# Mutations in a minibinder against a Sneathiella DUF2147 domain-containing protein

The target is a DUF2147 domain-containing protein from Sneathiella, or possibly one domain of it.

Target sequence: MRMMAIAAFTLLMMTGTALADKWTGLYQNVDHLDGAIGTLSVVKLEDGSYRIVVTTDALNHCPGGGPGIVTATGREEGDRLIRENVKYKCGDGPFQEGKGGAYMLDTNGVLSTETIFGHTVYFHRVHP

Starting binder sequence: MKEKYKGMSKEELAKELNKKVQEAGDEYTAEKGEAVMQVAEKAEEDGSMSFAEIMSEVLAILS

Predicted structure:
Amino acid sequence: MRMMAIAAFTLLMMTGTALADKWTGLYQNVDHLDGAIGTLSVVKLEDGSYRIVVTTDALNHCPGGGPGIVTATGREEGDRLIRENVKYKCGDGPFQEGKGGAYMLDTNGVLSTETIFGHTVYFHRVHP
Amino acid sequence: MKEKYKGMSKEELAKELNKKVQEAGDEYTAEKGEAVMQVAEKAEEDGSMSFAEIMSEVLAILS
């Protein structure tokens, strides 16, 4: 009964310590050459998976490249973070299912992934 | 706070978010990251949320 509330609070505190985690953070796309500018938020969940949210003014999944939102779950596999259960929303349209992919993170905190058009997009860790 | 962003276009909101992220510096915390995640989850469940509503909530968390 009330024991569940205590366990939930404890797990929230451990989520805070997961900020030292390799992937967790706020990242921003700074490569204007591919036309995508966006913010990527990655949070490690209690079960060890990750929640991924991208907001951008030019989403490649969208016809015409308009603003959009991407959500996904992440699964760590070796030196990559695999995007699963990807969904995207173009403007005011509905969330639609998208294709998976992977993020790679280098020693300088630069996170990269390949777009559906084969371009590499770079996000720099802004925090922490 | 959300009223502040009500008149902005989708493109303007996305650019304002980019600006706020750059300005945040060391003030981004785990709590803010979880709050952003919760907005996204709400938007997936509530199909009636507009892009502007979602972005306004995210902007409020990061401001």
């Amino acid at each position: 009964m009330r024991m569940m509330a205590i366990a939930a609070f404890t797990l929230l505190m451990m989520t805070g310590t997961a900020l030292a985690d390799k992937w967790t953070g706020l990242y921003q796309n700074v490569d204007h050459l591919d036309g995508a500018i966006g913010t990527l938020s990655v949070v490690k969940l209690e079960d060890g998976s990750y929640r991924i949210v991208v907001t951008t003014d030019a989403l490649n999944h969208c016809p015409g490249g308009g603003p959009g939102i991407v959500t996904a779950t992440g699964r760590e596999e070796g030196d990559r973070l695999i995007r699963e259960n990807v969904k995207y929303k173009c403007g005011d349209g509905p969330f639609q299912e998208g294709k998976g992919g992977a993020y790679m993170l280098d020693t300088n905190g630069v996170l990269s992934t390949e777009t559906i058009f084969g371009h590499t997009v770079y996000f720099h860790r802004v925090h922490p | 706070m959300k009223e502040k962003y009500k008149g902005m276009s989708k493109e303007e909101l996305a650019k304002e978010l980019n600006k706020k992220v750059q300005e945040a510096g060391d003030e981004y915390t785990a709590e803010k990251g979880e709050a952003v995640m919760q907005v996204a989850e709400k938007a997936e469940e509530d199909g009636s949320m507009s892009f502007a509503e979602i972005m306004s909530e995210v902007l409020a968390i990061l401001s």

All structures and effects described here are computed predictions, not measurements, and real binding may differ.

## Lys10Glu/Val21Ile

The Lys10Glu/Val21Ile mutant is predicted to bind worse than the starting design, which remains the current lead. In the binder's second helix, Lys10 forms a salt bridge with target Asp92, while Val21 rests against target Leu26, Thr39 and Val126. The mutant cannot be placed reliably, so its contacts are unknown. Glutamate may repel Asp92, although the two mutations are not tested separately.

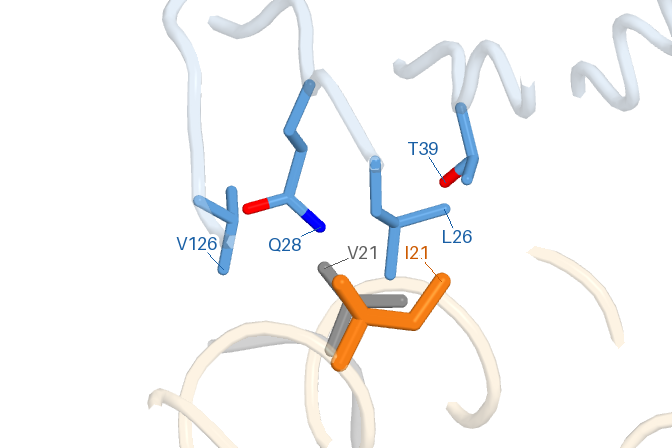
Val21Ile, with the old side chain in gray, the new one in orange, and target Leu26, Gln28, Thr39 and Val126 in blue. Only one of the repeated predictions is pictured each time, with dashes for its possible hydrogen bonds; the text follows the consensus of the predictions, so the two can differ.

## Glu44Phe/Ser50Asn

Glu44Phe/Ser50Asn is predicted to be severely damaging and is dropped. Glu44, in the binder's third helix, pairs with target Arg51, hydrogen-bonds to Thr71 and lies against Phe95, whereas binder loop residue Ser50 only grazes the target. No dependable model of the mutant complex emerges. Phenylalanine can supply neither the charge nor the hydrogen bond, making it the likelier cause.

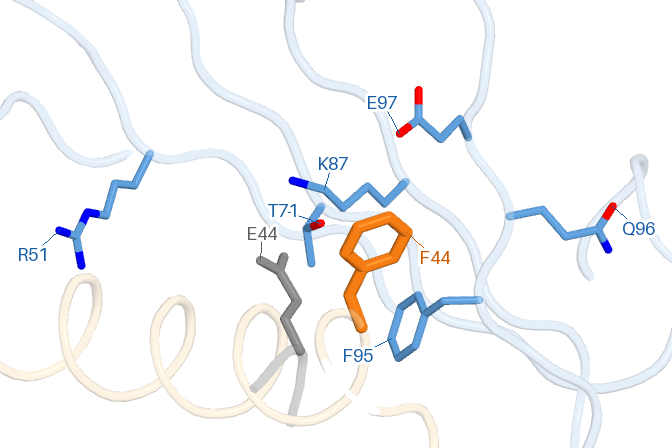
Glu44Phe beside target Arg51, Thr71, Lys87 and Phe95.

## Val21Ile/Glu44Asp

Combining Val21Ile with Glu44Asp is expected to hurt, and the current lead stands. The mutant's position on the target is uncertain. Aspartate keeps the charge of binder Glu44 but is one methylene shorter, so it may struggle to reach target Arg51 and Thr71. A contribution from the bulkier isoleucine cannot be excluded.

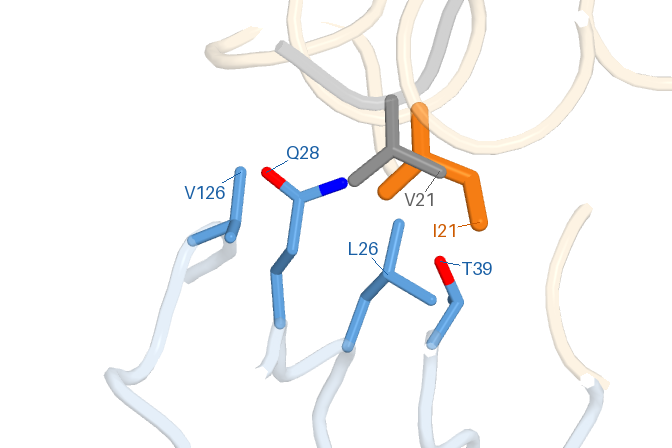
Val21Ile, laid onto the earlier design's pose, near target Leu26, Gln28, Thr39 and Val126.

## Glu41Leu/Glu44Asp

Glu41Leu/Glu44Asp is predicted to bind more weakly and is not kept. Binder Glu41 lies at the fringe of target Arg51, so the pair removes one acid near that arginine and shortens another. The new contacts are unresolved, but a second setback involving Asp44 suggests that the reach of glutamate matters.

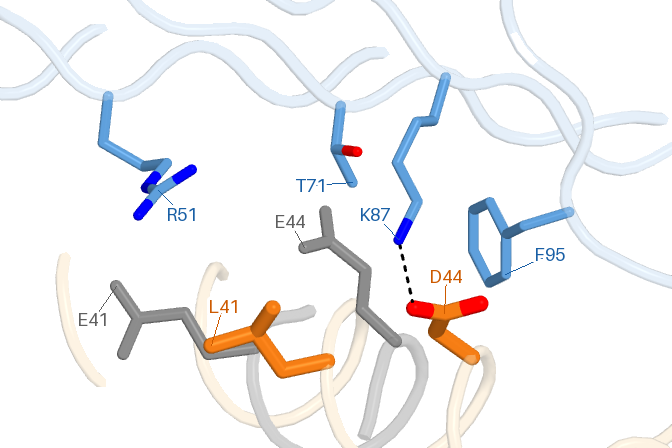
Glu41Leu/Glu44Asp with target Arg51, Thr71, Lys87 and Phe95.

## Val21Ala/Val36Ile

The Val21Ala/Val36Ile mutant is predicted to bind better and becomes the current lead. Binder Ala21 keeps contact with target Leu26 but gives up Thr39 and Val126. In the third helix, Val36 only skims target Ser41, whereas Ile36 sits against both Ser41 and Val53. Binder Leu17 also reaches target Thr39. Shifting bulk between the helices may seat them better on the target's strands.

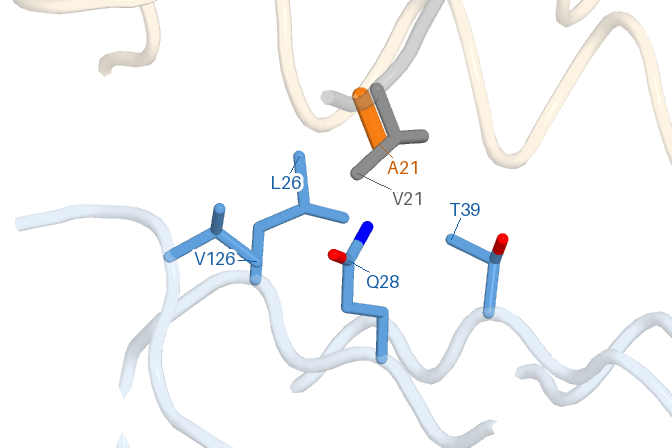
Val21Ala facing target Leu26, Gln28, Thr39 and Val126.

## Lys10Asn/Leu17Phe

Lys10Asn/Leu17Phe is predicted to be advantageous, and both mutations are carried forward. Binder Asn10 trades the salt bridge with target Asp92 for a hydrogen bond, so a positive charge appears unnecessary here. Phe17 covers target Thr39 and Thr55 as leucine does, perhaps more fully with its broad ring. The gain comes despite a lost hydrogen bond between binder Gln22 and target Gln28.

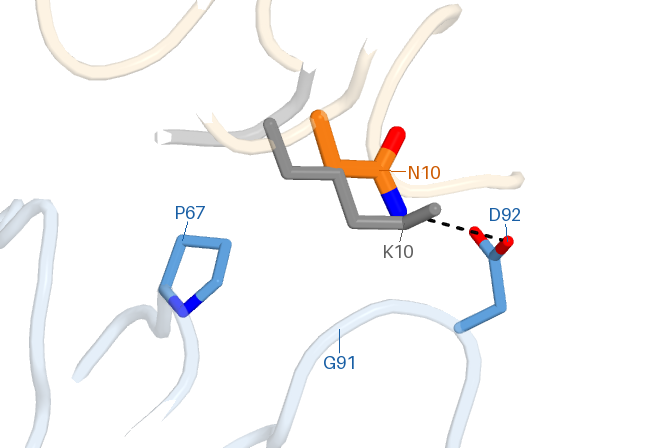
Lys10Asn next to target Pro67, Gly91 and Asp92.

## Ala14Val/Glu41Asp

With Ala14Val/Glu41Asp, the design is predicted to bind more tightly and takes over as the current lead. Binder Val14, in the second helix, retains alanine's contact with target Asp57 and adds Thr56. Binder Glu41 by now forms a salt bridge with target Arg51, which Asp41 preserves, and binder Phe51 gains contact with target Lys89. Better filling by valine is a plausible, though unisolated, explanation.

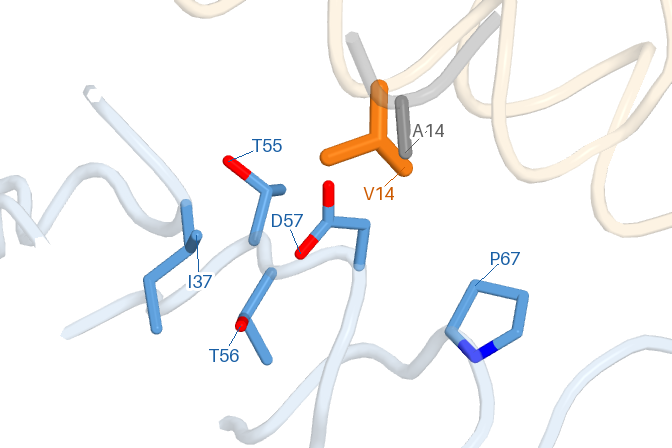
Ala14Val among target Ile37, Thr55, Thr56, Asp57 and Pro67.

## Asn18Ala/Ala24Ile

Asn18Ala/Ala24Ile is expected to help, and both second-helix mutations join the current lead. Binder Ala18 loses asparagine's contact with target Ile37 and hydrogen bond to Thr39, but keeps the backbone bond to Gln28. Ile24 leans on target His127, where alanine has no steady contact. Elsewhere, binder Gln22 regains target Gln28 and binder Phe17 leaves target Thr55. The added contacts apparently outweigh the losses.

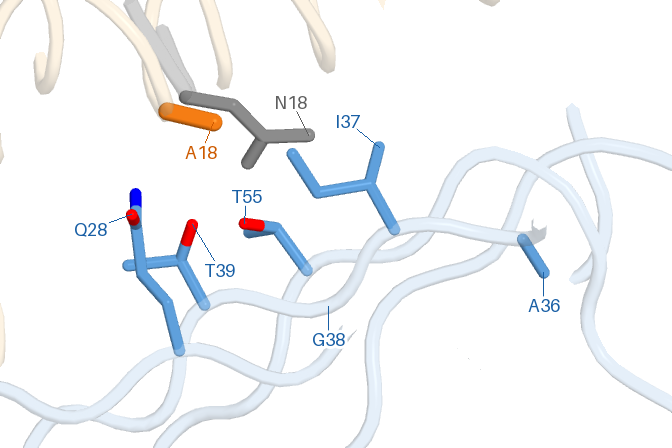
Asn18Ala near target Gln28, Ile37, Thr39 and Thr55.

## Val14Glu/Gly25Ala

Val14Glu/Gly25Ala is predicted to bind far worse and is discarded. Binder Glu14 adds hydrogen bonds to target Thr39, Thr55 and the Thr56 backbone, and loop residue Ala25 bonds through its backbone to target His127. These gains do not explain the result. One possibility is that enclosing a carboxylate beside target Asp57 costs more in desolvation and repulsion than the bonds repay.

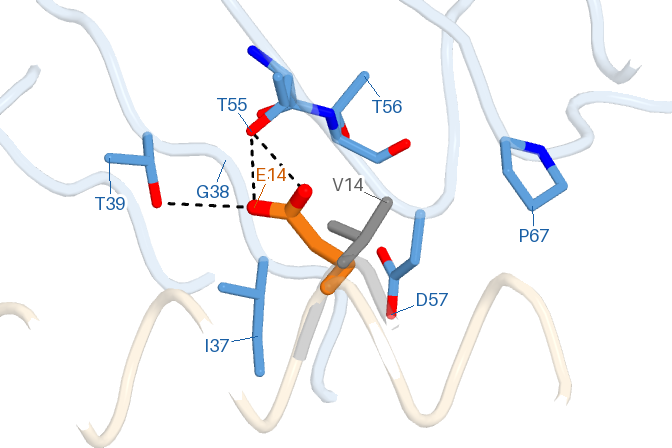
Val14Glu with target Thr39, Thr55, Thr56 and Asp57.

## Glu11Asp/Ala21Ile

The pair Glu11Asp/Ala21Ile is predicted to be tolerated, with no clear gain, so the current lead is unchanged. Binder Asp11 loses glutamate's close fit against target Asp57 and Pro67, yet its negative charge stays near Asp57. Ile21 adds contact with target Leu26, Thr39 and Val126. The effects may cancel, but isoleucine evidently fits at position 21 in this background.

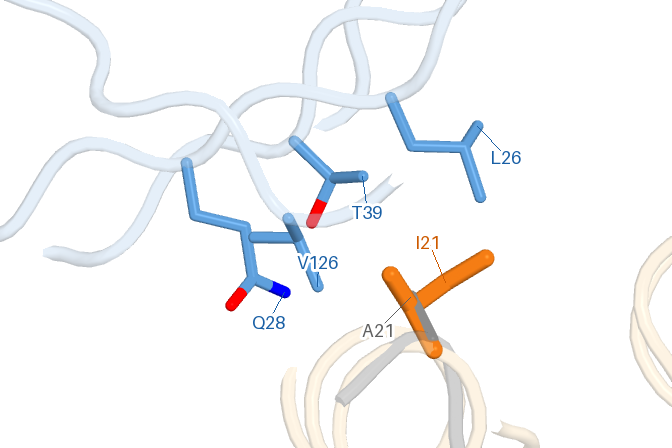
Ala21Ile opposite target Leu26, Gln28, Thr39 and Val126.

## Ala18Ser/Phe51Trp

Ala18Ser/Phe51Trp is expected to hurt greatly and is not adopted. Phe51, in the binder's fourth helix, nestles among target Pro67, Gly68, Ile69, Lys89 and Gly91. Tryptophan keeps these neighbours except Lys89, while binder Ile54 loses target Ile69. Binder Ser18 adds a hydrogen bond to target Gln28 and contact with Ile37. The larger ring may disturb a snug site, though serine could share responsibility.

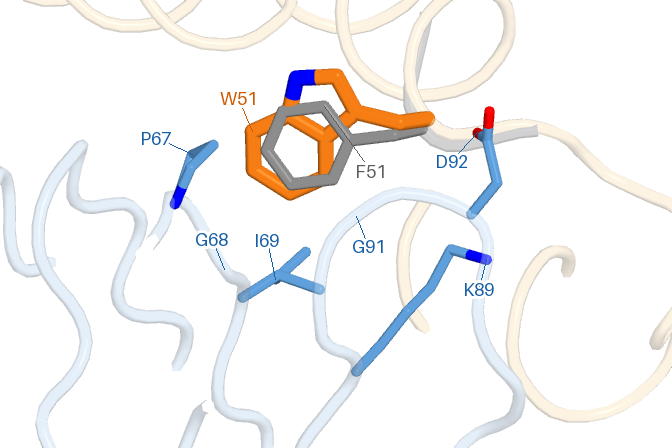
Phe51Trp amid target Pro67, Gly68, Ile69, Lys89, Gly91 and Asp92.

## Phe51Asn/Ile54Lys

Much weaker binding is predicted for Phe51Asn/Ile54Lys, which is set aside. In the current lead, binder Phe51 and Ile54 together cover target Ile69 and Lys89. The mutant has no trustworthy placement, but it presumably dismantles this nonpolar patch and may bring a positive charge close to Lys89.

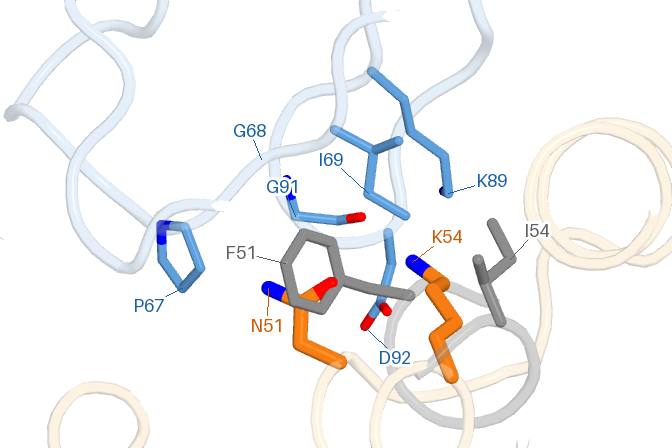
Phe51Asn/Ile54Lys beside target Pro67, Ile69, Lys89 and Asp92.

## Ala21Lys/Met37Leu

Ala21Lys/Met37Leu is predicted to be strongly damaging, and neither mutation is retained. From the binder's third helix, Met37 spans target Ser41 to Val43 and Arg51 to Val53, while leucine reaches only Val43, Arg51 and Val53. Binder Lys21 hydrogen-bonds to target Gln28 and the Tyr27 backbone, but binder Ala18 loses its bond to Gln28. The narrower coverage may be costly, as may the lysine's charge against nonpolar target Leu26 and Val126.

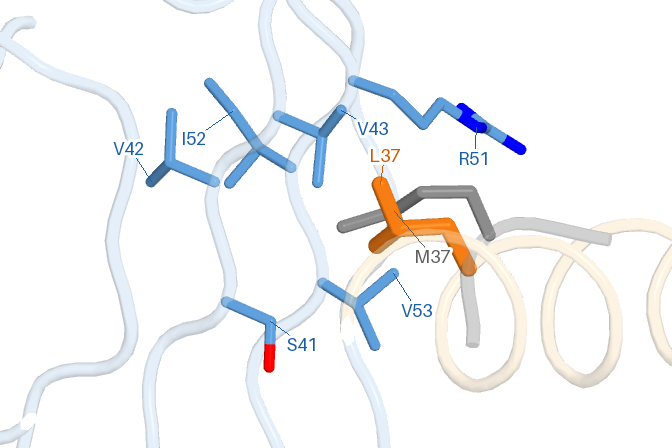
Met37Leu over target Ser41, Val42, Val43, Arg51, Ile52 and Val53.

## Ile24Leu/Phe51Tyr

The Ile24Leu/Phe51Tyr mutant is predicted to bind far more weakly than the current lead, which stays. Binder Leu24 largely withdraws from target His127. Tyr51 gains hydrogen bonds to the backbone of target Thr56 and Gly68 but, like tryptophan, loses Lys89. The site may accommodate a hydroxyl poorly, although this cannot be separated from the loosening at His127.

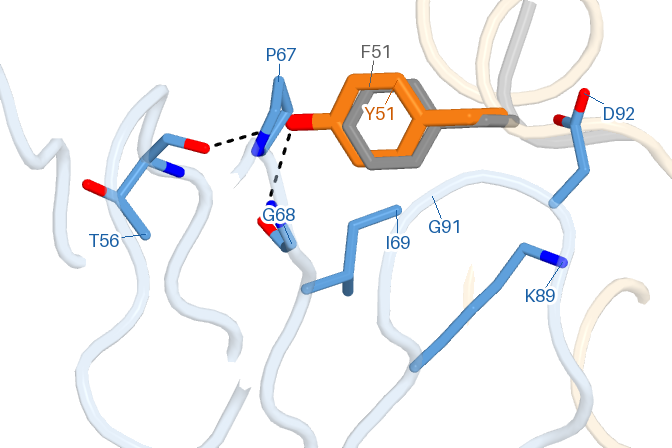
Phe51Tyr near target Thr56, Pro67, Gly68, Ile69 and Lys89.

## Phe17Tyr/Gly33Ala

Phe17Tyr/Gly33Ala is expected to make little difference and is not carried forward. Binder Tyr17 keeps target Thr39 and recovers Thr55, while Ala33, in the third helix, stays as marginal to target Val43 as glycine. Binder Met37 loses target Ile52, as it does in several damaging mutants, so that loss alone is unlikely to explain their outcomes.

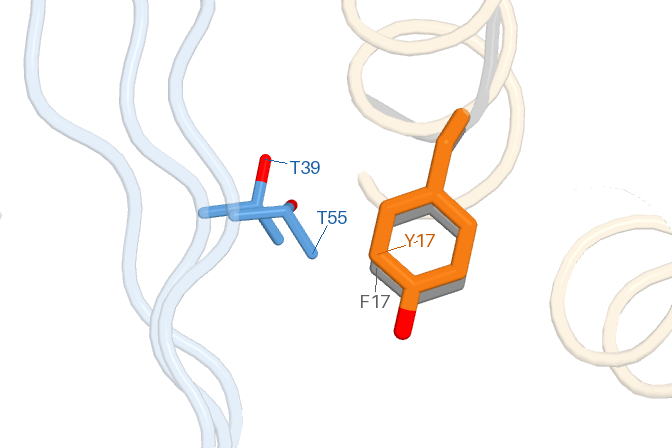
Phe17Tyr alongside target Thr39 and Thr55.

## Gly33Pro/Met37Ile

Gly33Pro/Met37Ile is predicted to bind about as well as the current lead and does not replace it. Binder Ile37 retains methionine's partners except target Ile52, including Ser41 and Val42, which leucine misses. Pro33 settles against target Gly25 and Val43, and binder Glu34 and Ala40 reach target Val43 and Val53, respectively. Broad coverage of these strands may matter more than methionine itself.

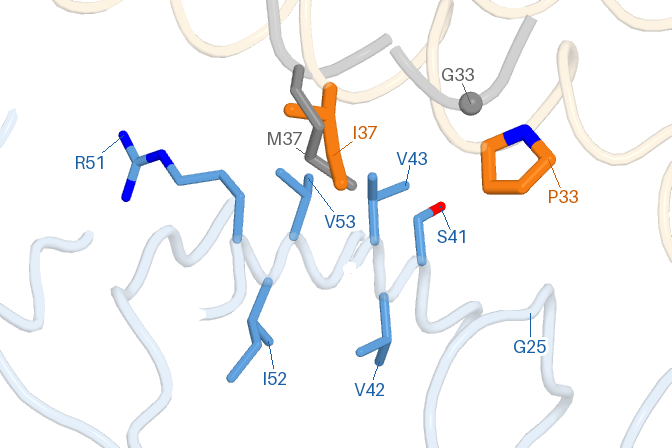
Gly33Pro/Met37Ile with target Gly25, Ser41, Val42, Val43, Arg51 and Val53.

## Lys10Asn/Ala14Val/Leu17Phe/Asn18Ala/Val21Ala/Ala24Ile/Val36Ile/Glu41Asp

The best design overall carries these eight mutations. It is predicted to bind far better than the starting design, and its interface is modelled with confidence.

Final binder sequence: MKEKYKGMSNEELVKEFAKKAQEIGDEYTAEKGEAIMQVADKAEEDGSMSFAEIMSEVLAILS

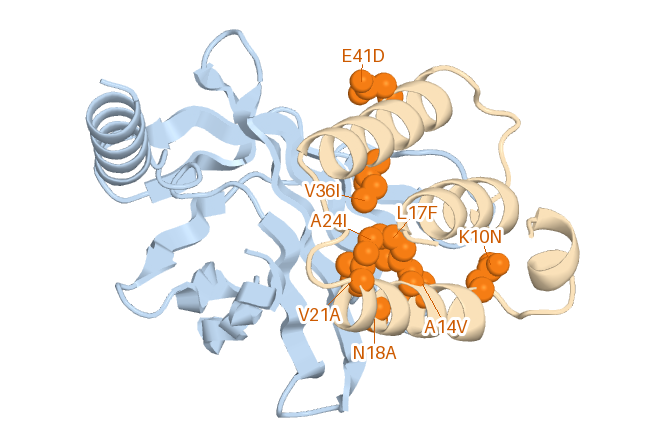
The whole final complex, with the target in pale blue, the binder in pale orange, and side chains that differ from the start as orange spheres.

## What the predictions favor

The predictions favor nonpolar coverage of the target's strands, supported by acids near target Arg51. In the binder's fourth helix, they prefer Phe51 with Ile54 against target Ile69 and Lys89. In the third, they favor Ile36, methionine or possibly isoleucine at 37, an acid at 41, and glutamate at 44, which in the final model reaches target Arg51, Thr71 and Lys87.

Along the binder's second helix, the favored residues are a neutral asparagine at 10, valine at 14, an aromatic ring at 17, alanine at 18, alanine or a tolerated isoleucine at 21, and isoleucine at 24 against target His127.

Binder changes to avoid are glutamate at 10 or 14, near the target's aspartates, lysine at 21 or 54, leucine at 37, a shorter or nonpolar residue at 44, and a larger or more polar one at 51. Because every mutation comes paired with another, each preference remains an inference. Extra hydrogen bonds alone are a poor guide, since several mutants gain them and are still predicted to bind far worse.